A nanobody against a bacterial ribbon-helix-helix domain-containing protein

Let us begin with an aspartate. It sits on a helix of our target, a bacterial ribbon-helix-helix domain-containing protein, beside a patch of hydrophobic side chains. Every structure and outcome we discuss is computed, and none comes from a binding experiment.

Here is the target: MTYSTLGQPRSIRINGRRTSLRLEPVAWLSLFDIAEREAMSPDELIERIATEKAPERCLASAVRVFVADYWQQGGHL

And here is the starting nanobody: QVQLVETGGGLVQAGGSLRLSCAASGNTSGIFALGWYRQAPGKQRELVAAISRRGHTEYADSVQGRFTISRDNAKNAVYLQMNSLTPEDTAVYFCNAVAMNRVAGGGPIHYWGQGTQVTVSS

This is the structural model for those sequences.
């Protein structure tokens, strides 16, 4: 399926620094649902993902994998 | 195993309004997001609006403030209210549903409707 998958980059705070992250709209929506379900801000959730990812993996990739895995694992961190 | 049926497309004059509807049926228990994409001739399919199960929304910049997405969780339906239409909104509009993939390591599953034509005349 061919379509435009990326939305606008969003400014997020990680470890006190602002950075830019571009994800598919569905990934953002799922991330927001997860954050709300886990009683975290989206920035806190992304910061946790950034801390736990392999150092060589880029953040966007880590977020996409996290979102997919979260729901497959029954909705638990 | 999710079927999506769009209704509400048609021909409208610039400045007019349309409301698109989409009903999801089949095994819908895993759907966590519903949305609308559009594709004009010679262009790639692009996001118009999406809404999560918990009500978070995303809009394309070009439609922000003119279009409103909503959902009825009891009916597994999604709606797109399109106001202040312009000829640039002319496209085939596709309903989209995103479901959890129960296969380990698999990504989310996207389902698409057949599309409904929206034509905005000047």
């Amino acid at each position: 399926m061919t379509y435009s998958t990326l939305g606008q980059p969003r400014s997020i705070r990680i470890n006190g620094r602002r950075t830019s992250l571009r994800l598919e709209p569905v990934a953002w929506l799922s991330l927001f649902d997860i954050a709300e379900r886990e009683a975290m801000s989206p920035d806190e959730l992304i910061e946790r993902i950034a801390t736990e990812k392999a150092p060589e993996r880029c953040l966007a990739s880590a977020v996409r994998v996290f979102v997919a895995d979260y729901w497959q694992q029954g909705g638990h961190l | 195993q999710v079927q999506l049926v769009e209704t509400g497309g048609g021909l409208v004059q610039a400045g007019g309004s349309l409301r698109l509807s989409c009903a999801a049926s089949g095994n819908t228990s895993g759907i966590f997001a519903l949305g609308w994409y559009r594709q004009a001739p010679g262009k790639q399919r692009e996001l118009v609006a999406a809404i999560s199960r918990r009500g978070h929304t995303e809009y394309a910049d070009s439609v922000q403030g003119r279009f409103t997405i909503s959902r009825d969780n009891a009916k597994n339906a999604v709606y797109l209210q399109m106001n202040s239409l312009t000829p640039e909104d002319t496209a085939v509009y596709f309903c989209n549903a995103v479901a959890m993939n129960r296969v380990a390591g698999g990504g989310p599953i996207h389902y698409w409707g057949q599309g409904t034509q929206v034509t905005v005349s000047s």

Numbering is sequential along each chain, with no antibody scheme. Our aspartate is target D33, which hydrogen-bonds to S52 and H56 in the binder's CDR2 loop. CDR3 reaches target V26 and W71, while framework residues meet the target's N-terminus. Each design changes the binder, starting from the best design so far, and its changes carry forward only if it ranks better.

1. We start with A33V in CDR1, where the alanine has no lasting contact with the target. The design comes out ahead in the prediction, and the change stays. Valine rests against target V26 and L29, so its extra methyl groups probably fill a hydrophobic gap.

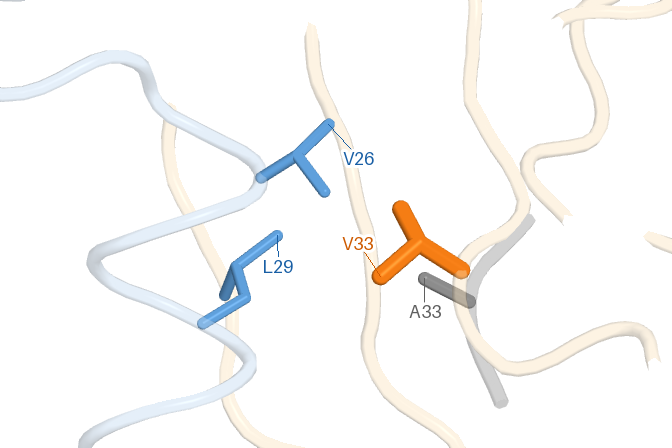
A33V is shown with target V26 and L29, the old side chain in gray, the new one in orange and the target's residues in blue. Each close-up shows one of several predicted models, with close polar atoms joined by dashes; the description keeps to bonds found in a majority of the models.

2. Next come V33I, at the valine lying against target V26 and L29, and T57Y, at a CDR2 threonine that grazes L29. The ranking hardly moves. Isoleucine packs only against L29 and tyrosine still just grazes it, so the added bulk seems to find little use.

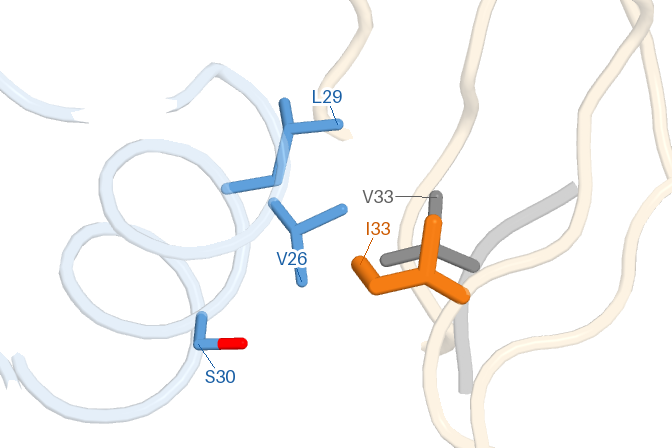
V33I is shown with target V26, L29 and S30.

3. In CDR3 we have V98G and P108F. The valine leans on target V26, and the proline has no steady partner. This design is predicted to bind far better, and both changes stay. F108 settles against target V26, A27, R64 and V67, while G98 all but leaves V26. Binder H110 gains a hydrogen bond to target E24. Perhaps glycine clears room for the ring to bridge these helical surfaces, though we cannot divide the credit.

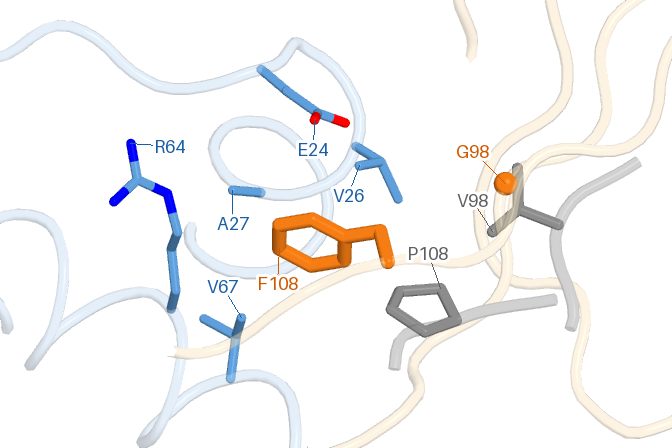
P108F and V98G appear with target E24, V26, A27, R64 and V67.

4. Now take E58W with R102M. In CDR2, E58 forms a salt bridge with target R10 and touches P25 and L29; in CDR3, R102 brushes target A68, D69 and Q72. The pair ranks worse. Tryptophan lies against target L6 and P25, methionine skims A68, and binder H110 loses its hold on target E24 and V26. The missing salt bridge may contribute, but neither change is isolated.

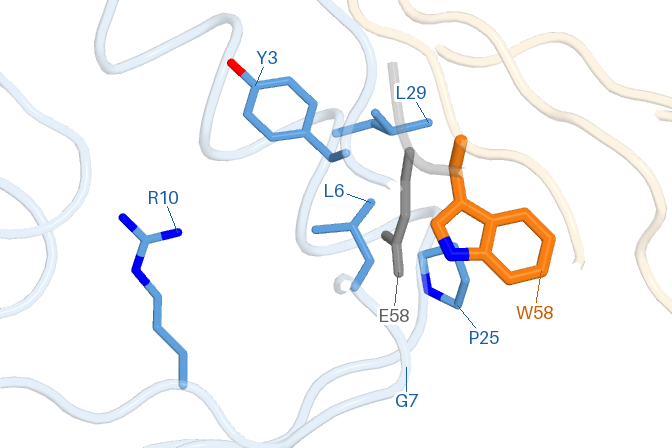
E58W appears with target L6, R10, P25 and L29.

5. Consider S52V with G105Y. The serine hydrogen-bonds to target D33 and sits against L29, while the CDR3 glycine skims target V65. The design falls far behind in the prediction, with no reliable placement on the target. Valine has no hydroxyl to offer D33, which is a plausible cause, although the bulky tyrosine could also matter.

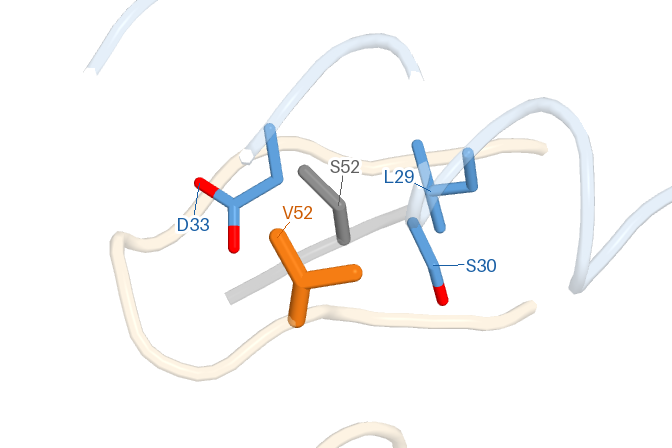
S52V is shown with target L29, S30 and D33.

6. E58A removes the partner of target R10, and F108L replaces the ring that meets target V26, A27, R64 and V67. Together they are predicted to be harmful. The binder shifts, alanine makes only glancing contacts, and leucine lies against target E24 and V26. Leucine may be too small to span the ring's patch, but the salt bridge disappears too.

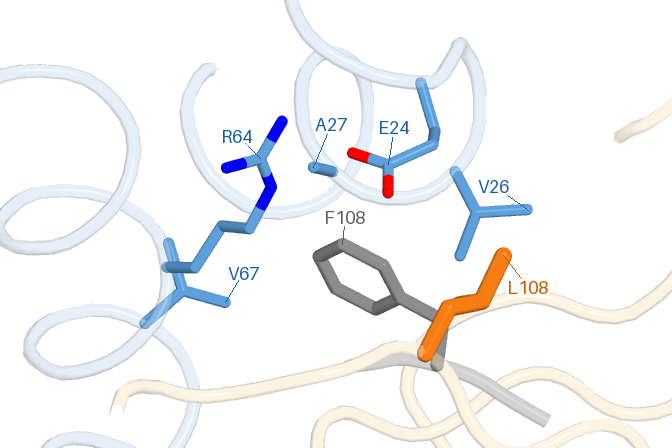
F108L appears with target E24, V26, A27, R64 and V67.

7. R102L and G105P alter CDR3 residues in light contact, the arginine with target A68, D69 and Q72, the glycine with V65. These changes are predicted to be harmless, without being helpful. Leucine brushes Q72 and proline has no lasting contact, suggesting that neither side chain carries much of the interface.

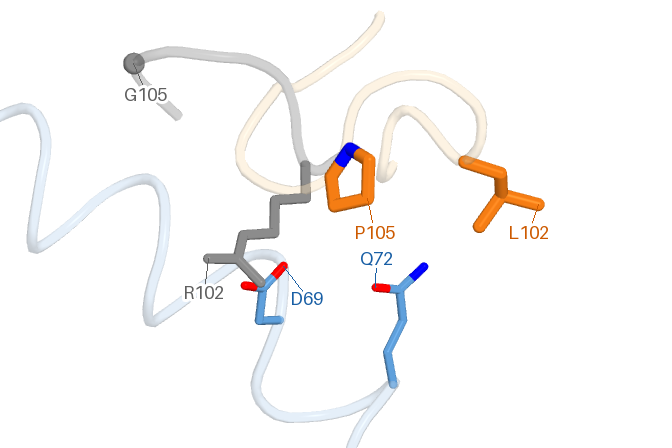
R102L and G105P appear with target D69 and Q72, the old binder overlaid on the new pose.

8. E58Y again replaces the glutamate paired with target R10, while G106W replaces a CDR3 glycine grazing target R64 and V65. The result ranks far worse. Tyrosine meets target S4, L6 and P25, tryptophan meets V65, and the binder shifts, with CDR2 engaging the target's N-terminus. Either large ring might unsettle the fit, despite the new contacts.

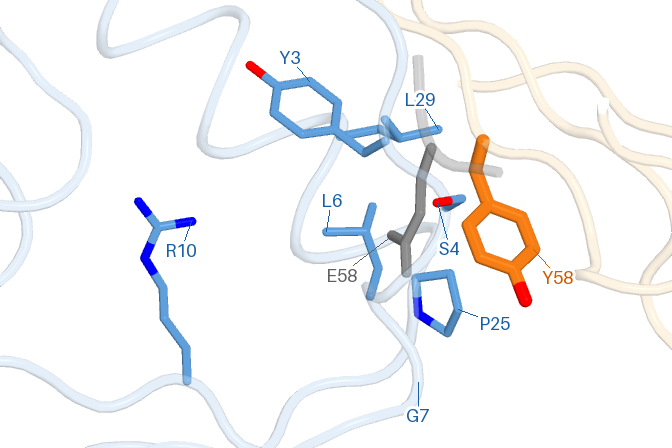
E58Y is shown with target S4, L6, R10, P25 and L29.

9. Now we pair F32L, at a CDR1 ring resting on target W71, with E58W, at the partner of target R10. The prediction comes out about level. Leucine only brushes target S30 and W71, tryptophan rests on L29, and the CDR3 backbone gains hydrogen bonds to target D69 and Q72. So the salt bridge can go without a net penalty, perhaps because other contacts compensate.

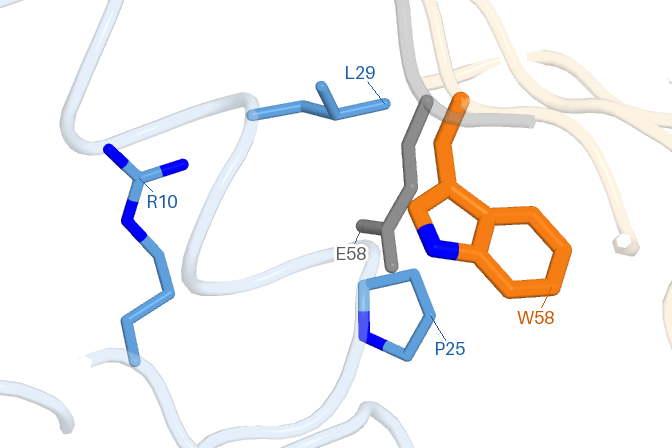
E58W appears with target R10, P25 and L29.

10. F32M replaces the same ring on target W71, and A50S changes a CDR2 alanine at the edge of target P25 and L29. The design ranks about the same. Methionine keeps the W71 contact and serine stays marginal, so a flexible hydrophobic chain can apparently stand in for the ring.

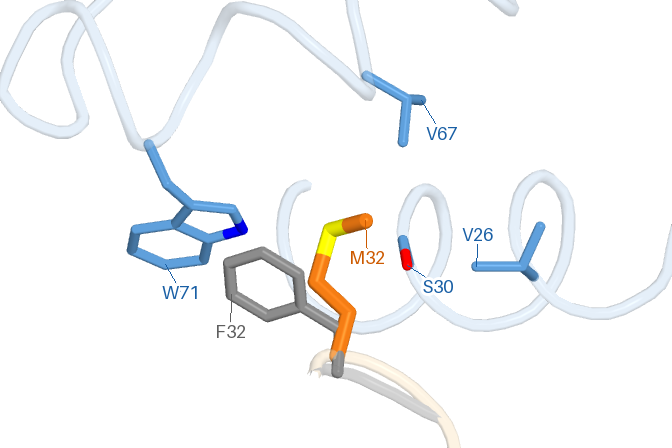
F32M is shown with target V26, S30, V67 and W71.

11. V33A trims the valine against target V26 and L29, while I51F enlarges a CDR2 residue that scarcely reaches L29. This design is predicted to bind far worse. Alanine keeps V26 but loses L29, and phenylalanine gains no contact. Undoing our first change probably explains part of the drop; the ring may also disturb CDR2.

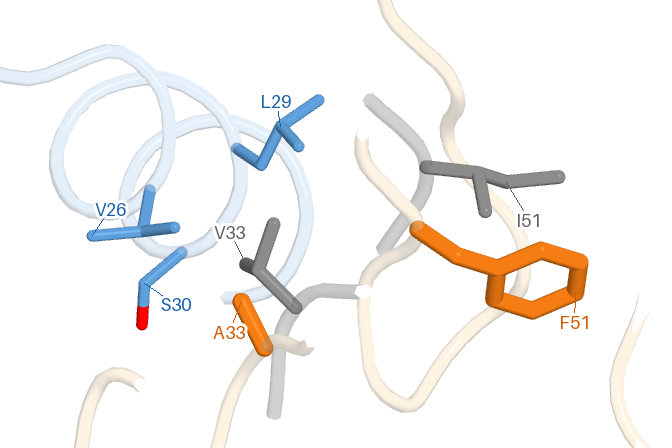
V33A and I51F appear with target V26, L29 and S30.

12. Here is G105P alone, at the glycine skimming target V65. The prediction is essentially unchanged. Proline skims the same residue, so the loop seems to accept a stiffer backbone here.

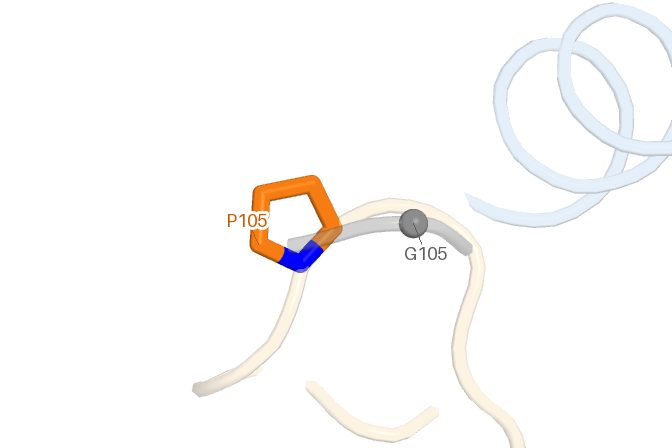
G105P is shown with the old binder overlaid on the new pose and no target residue near enough to draw.

13. A50T and G106S change small residues with faint contacts, the alanine to target P25 and L29, the glycine to target R64 and V65. The pair comes out far behind in the prediction. Threonine remains marginal, serine has no steady partner, and binder framework residues Y37 and W112 lose target T5. These contacts do not readily explain so large a drop.

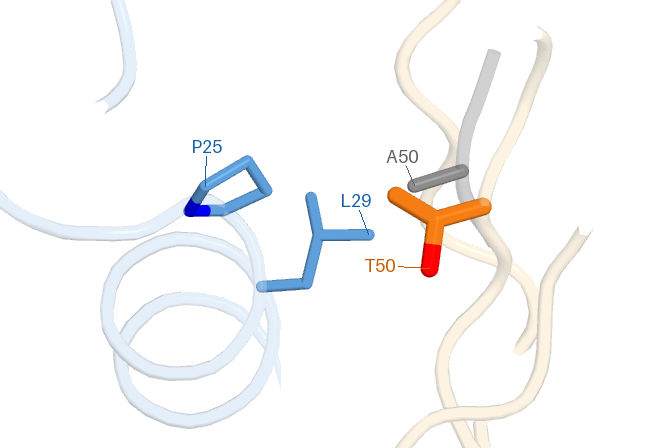
A50T appears with target P25 and L29.

14. S52T adds a methyl group to the serine that touches target L29 and hydrogen-bonds to D33. That alone is predicted to be very harmful, and no trustworthy binding arrangement emerges. Threonine keeps a hydroxyl, so hydrogen bonding ability is evidently not enough. Like valine, it branches near the backbone, and this spot probably lacks the room.

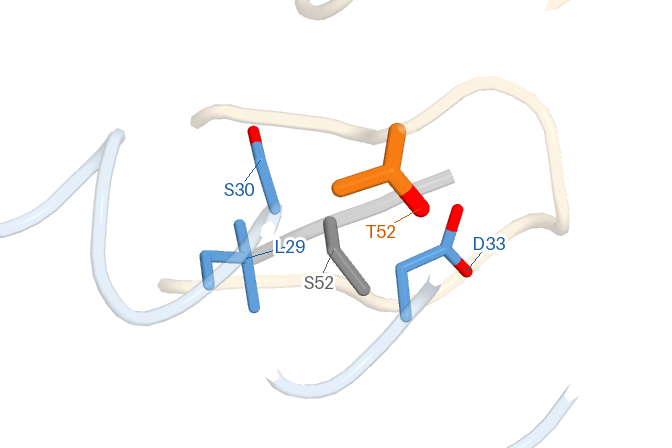
S52T is shown with target L29, S30 and D33.

15. R53K changes a CDR2 residue whose backbone hydrogen-bonds to target D33. The design holds about the same rank. Lysine keeps that bond, as we might expect of a main-chain contact.

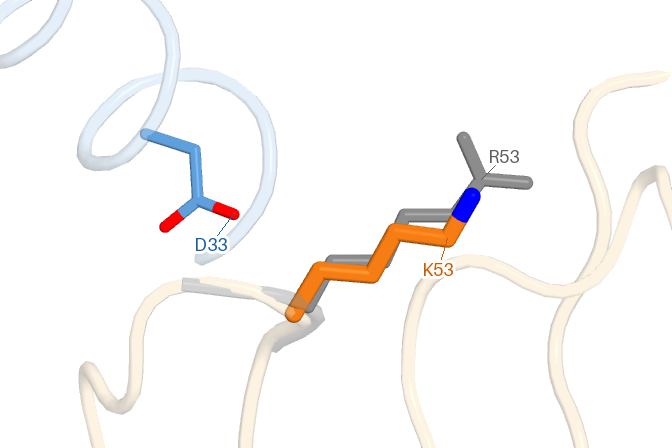
R53K appears with target D33.

16. Now F32L, at the ring on target W71, joins R54I in CDR2. The arginine lies along target D33 and E36, with a backbone hydrogen bond to the former and a salt bridge to the latter. The design ranks better, and both changes stay. Isoleucine keeps the packing without either polar bond, while leucine touches target V26 and W71. Binder M100 moves from target V67 and A68 to W71 and Q72. Improved packing may outweigh an exposed salt bridge, though neither change is tested alone.

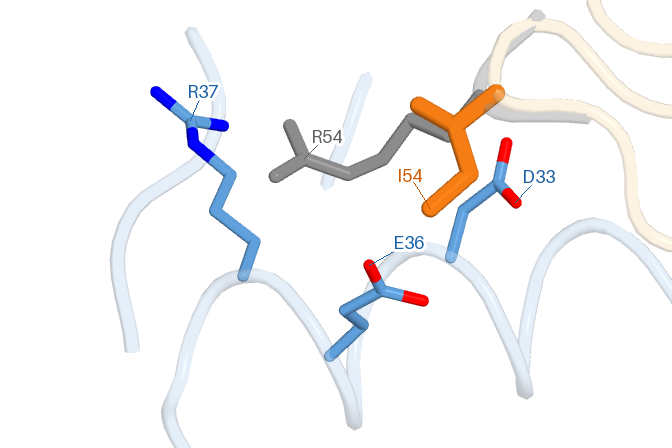
R54I is shown with target D33, E36 and R37.

17. In CDR3, G107T replaces a glycine grazing target A68, and H110D replaces the histidine that touches target T5 and V26 and hydrogen-bonds to E24. Predicted binding stays much the same. Threonine settles against target R64, V65 and A68, while aspartate merely brushes T5. A gain may offset a loss, or both may matter little.

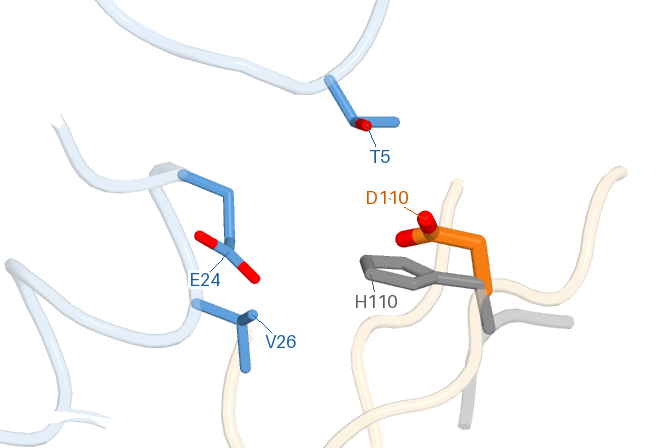
H110D appears with target T5, E24 and V26.

The best overall is design 16, which carries F32L, A33V, R54I, V98G and P108F. It is predicted to bind far better than the start, with a confidently modelled interface.

Its sequence is: QVQLVETGGGLVQAGGSLRLSCAASGNTSGILVLGWYRQAPGKQRELVAAISRIGHTEYADSVQGRFTISRDNAKNAVYLQMNSLTPEDTAVYFCNAGAMNRVAGGGFIHYWGQGTQVTVSS

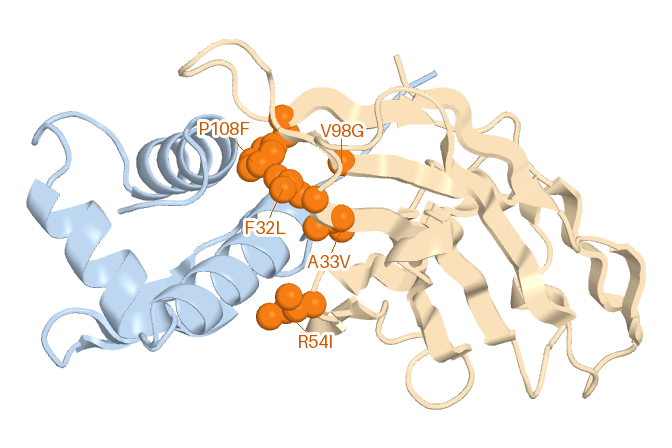
The final complex shows the target in pale blue and the binder in pale orange, with side chains that differ from the start as orange spheres.

So what does this target want? The predictions favor hydrophobic cover for target V26 and L29, with valine at binder position 33. They favor phenylalanine at binder 108, together with glycine at 98, reaching from target V26 across to R64 and V67. Leucine at binder 32 and isoleucine at 54 are favored as a pair.

Facing our aspartate, target D33, they favor a small, unbranched serine at binder 52, alongside the backbone of residue 53. Glutamate at binder 58, opposite target R10, is the safer choice, though not indispensable, and binder 53, 102 and 105 tolerate some variation. The predictions argue most clearly against branching at binder 52 and shrinking 33. They also suggest leaving binder 106 as glycine, although its replacements only ever come with another change.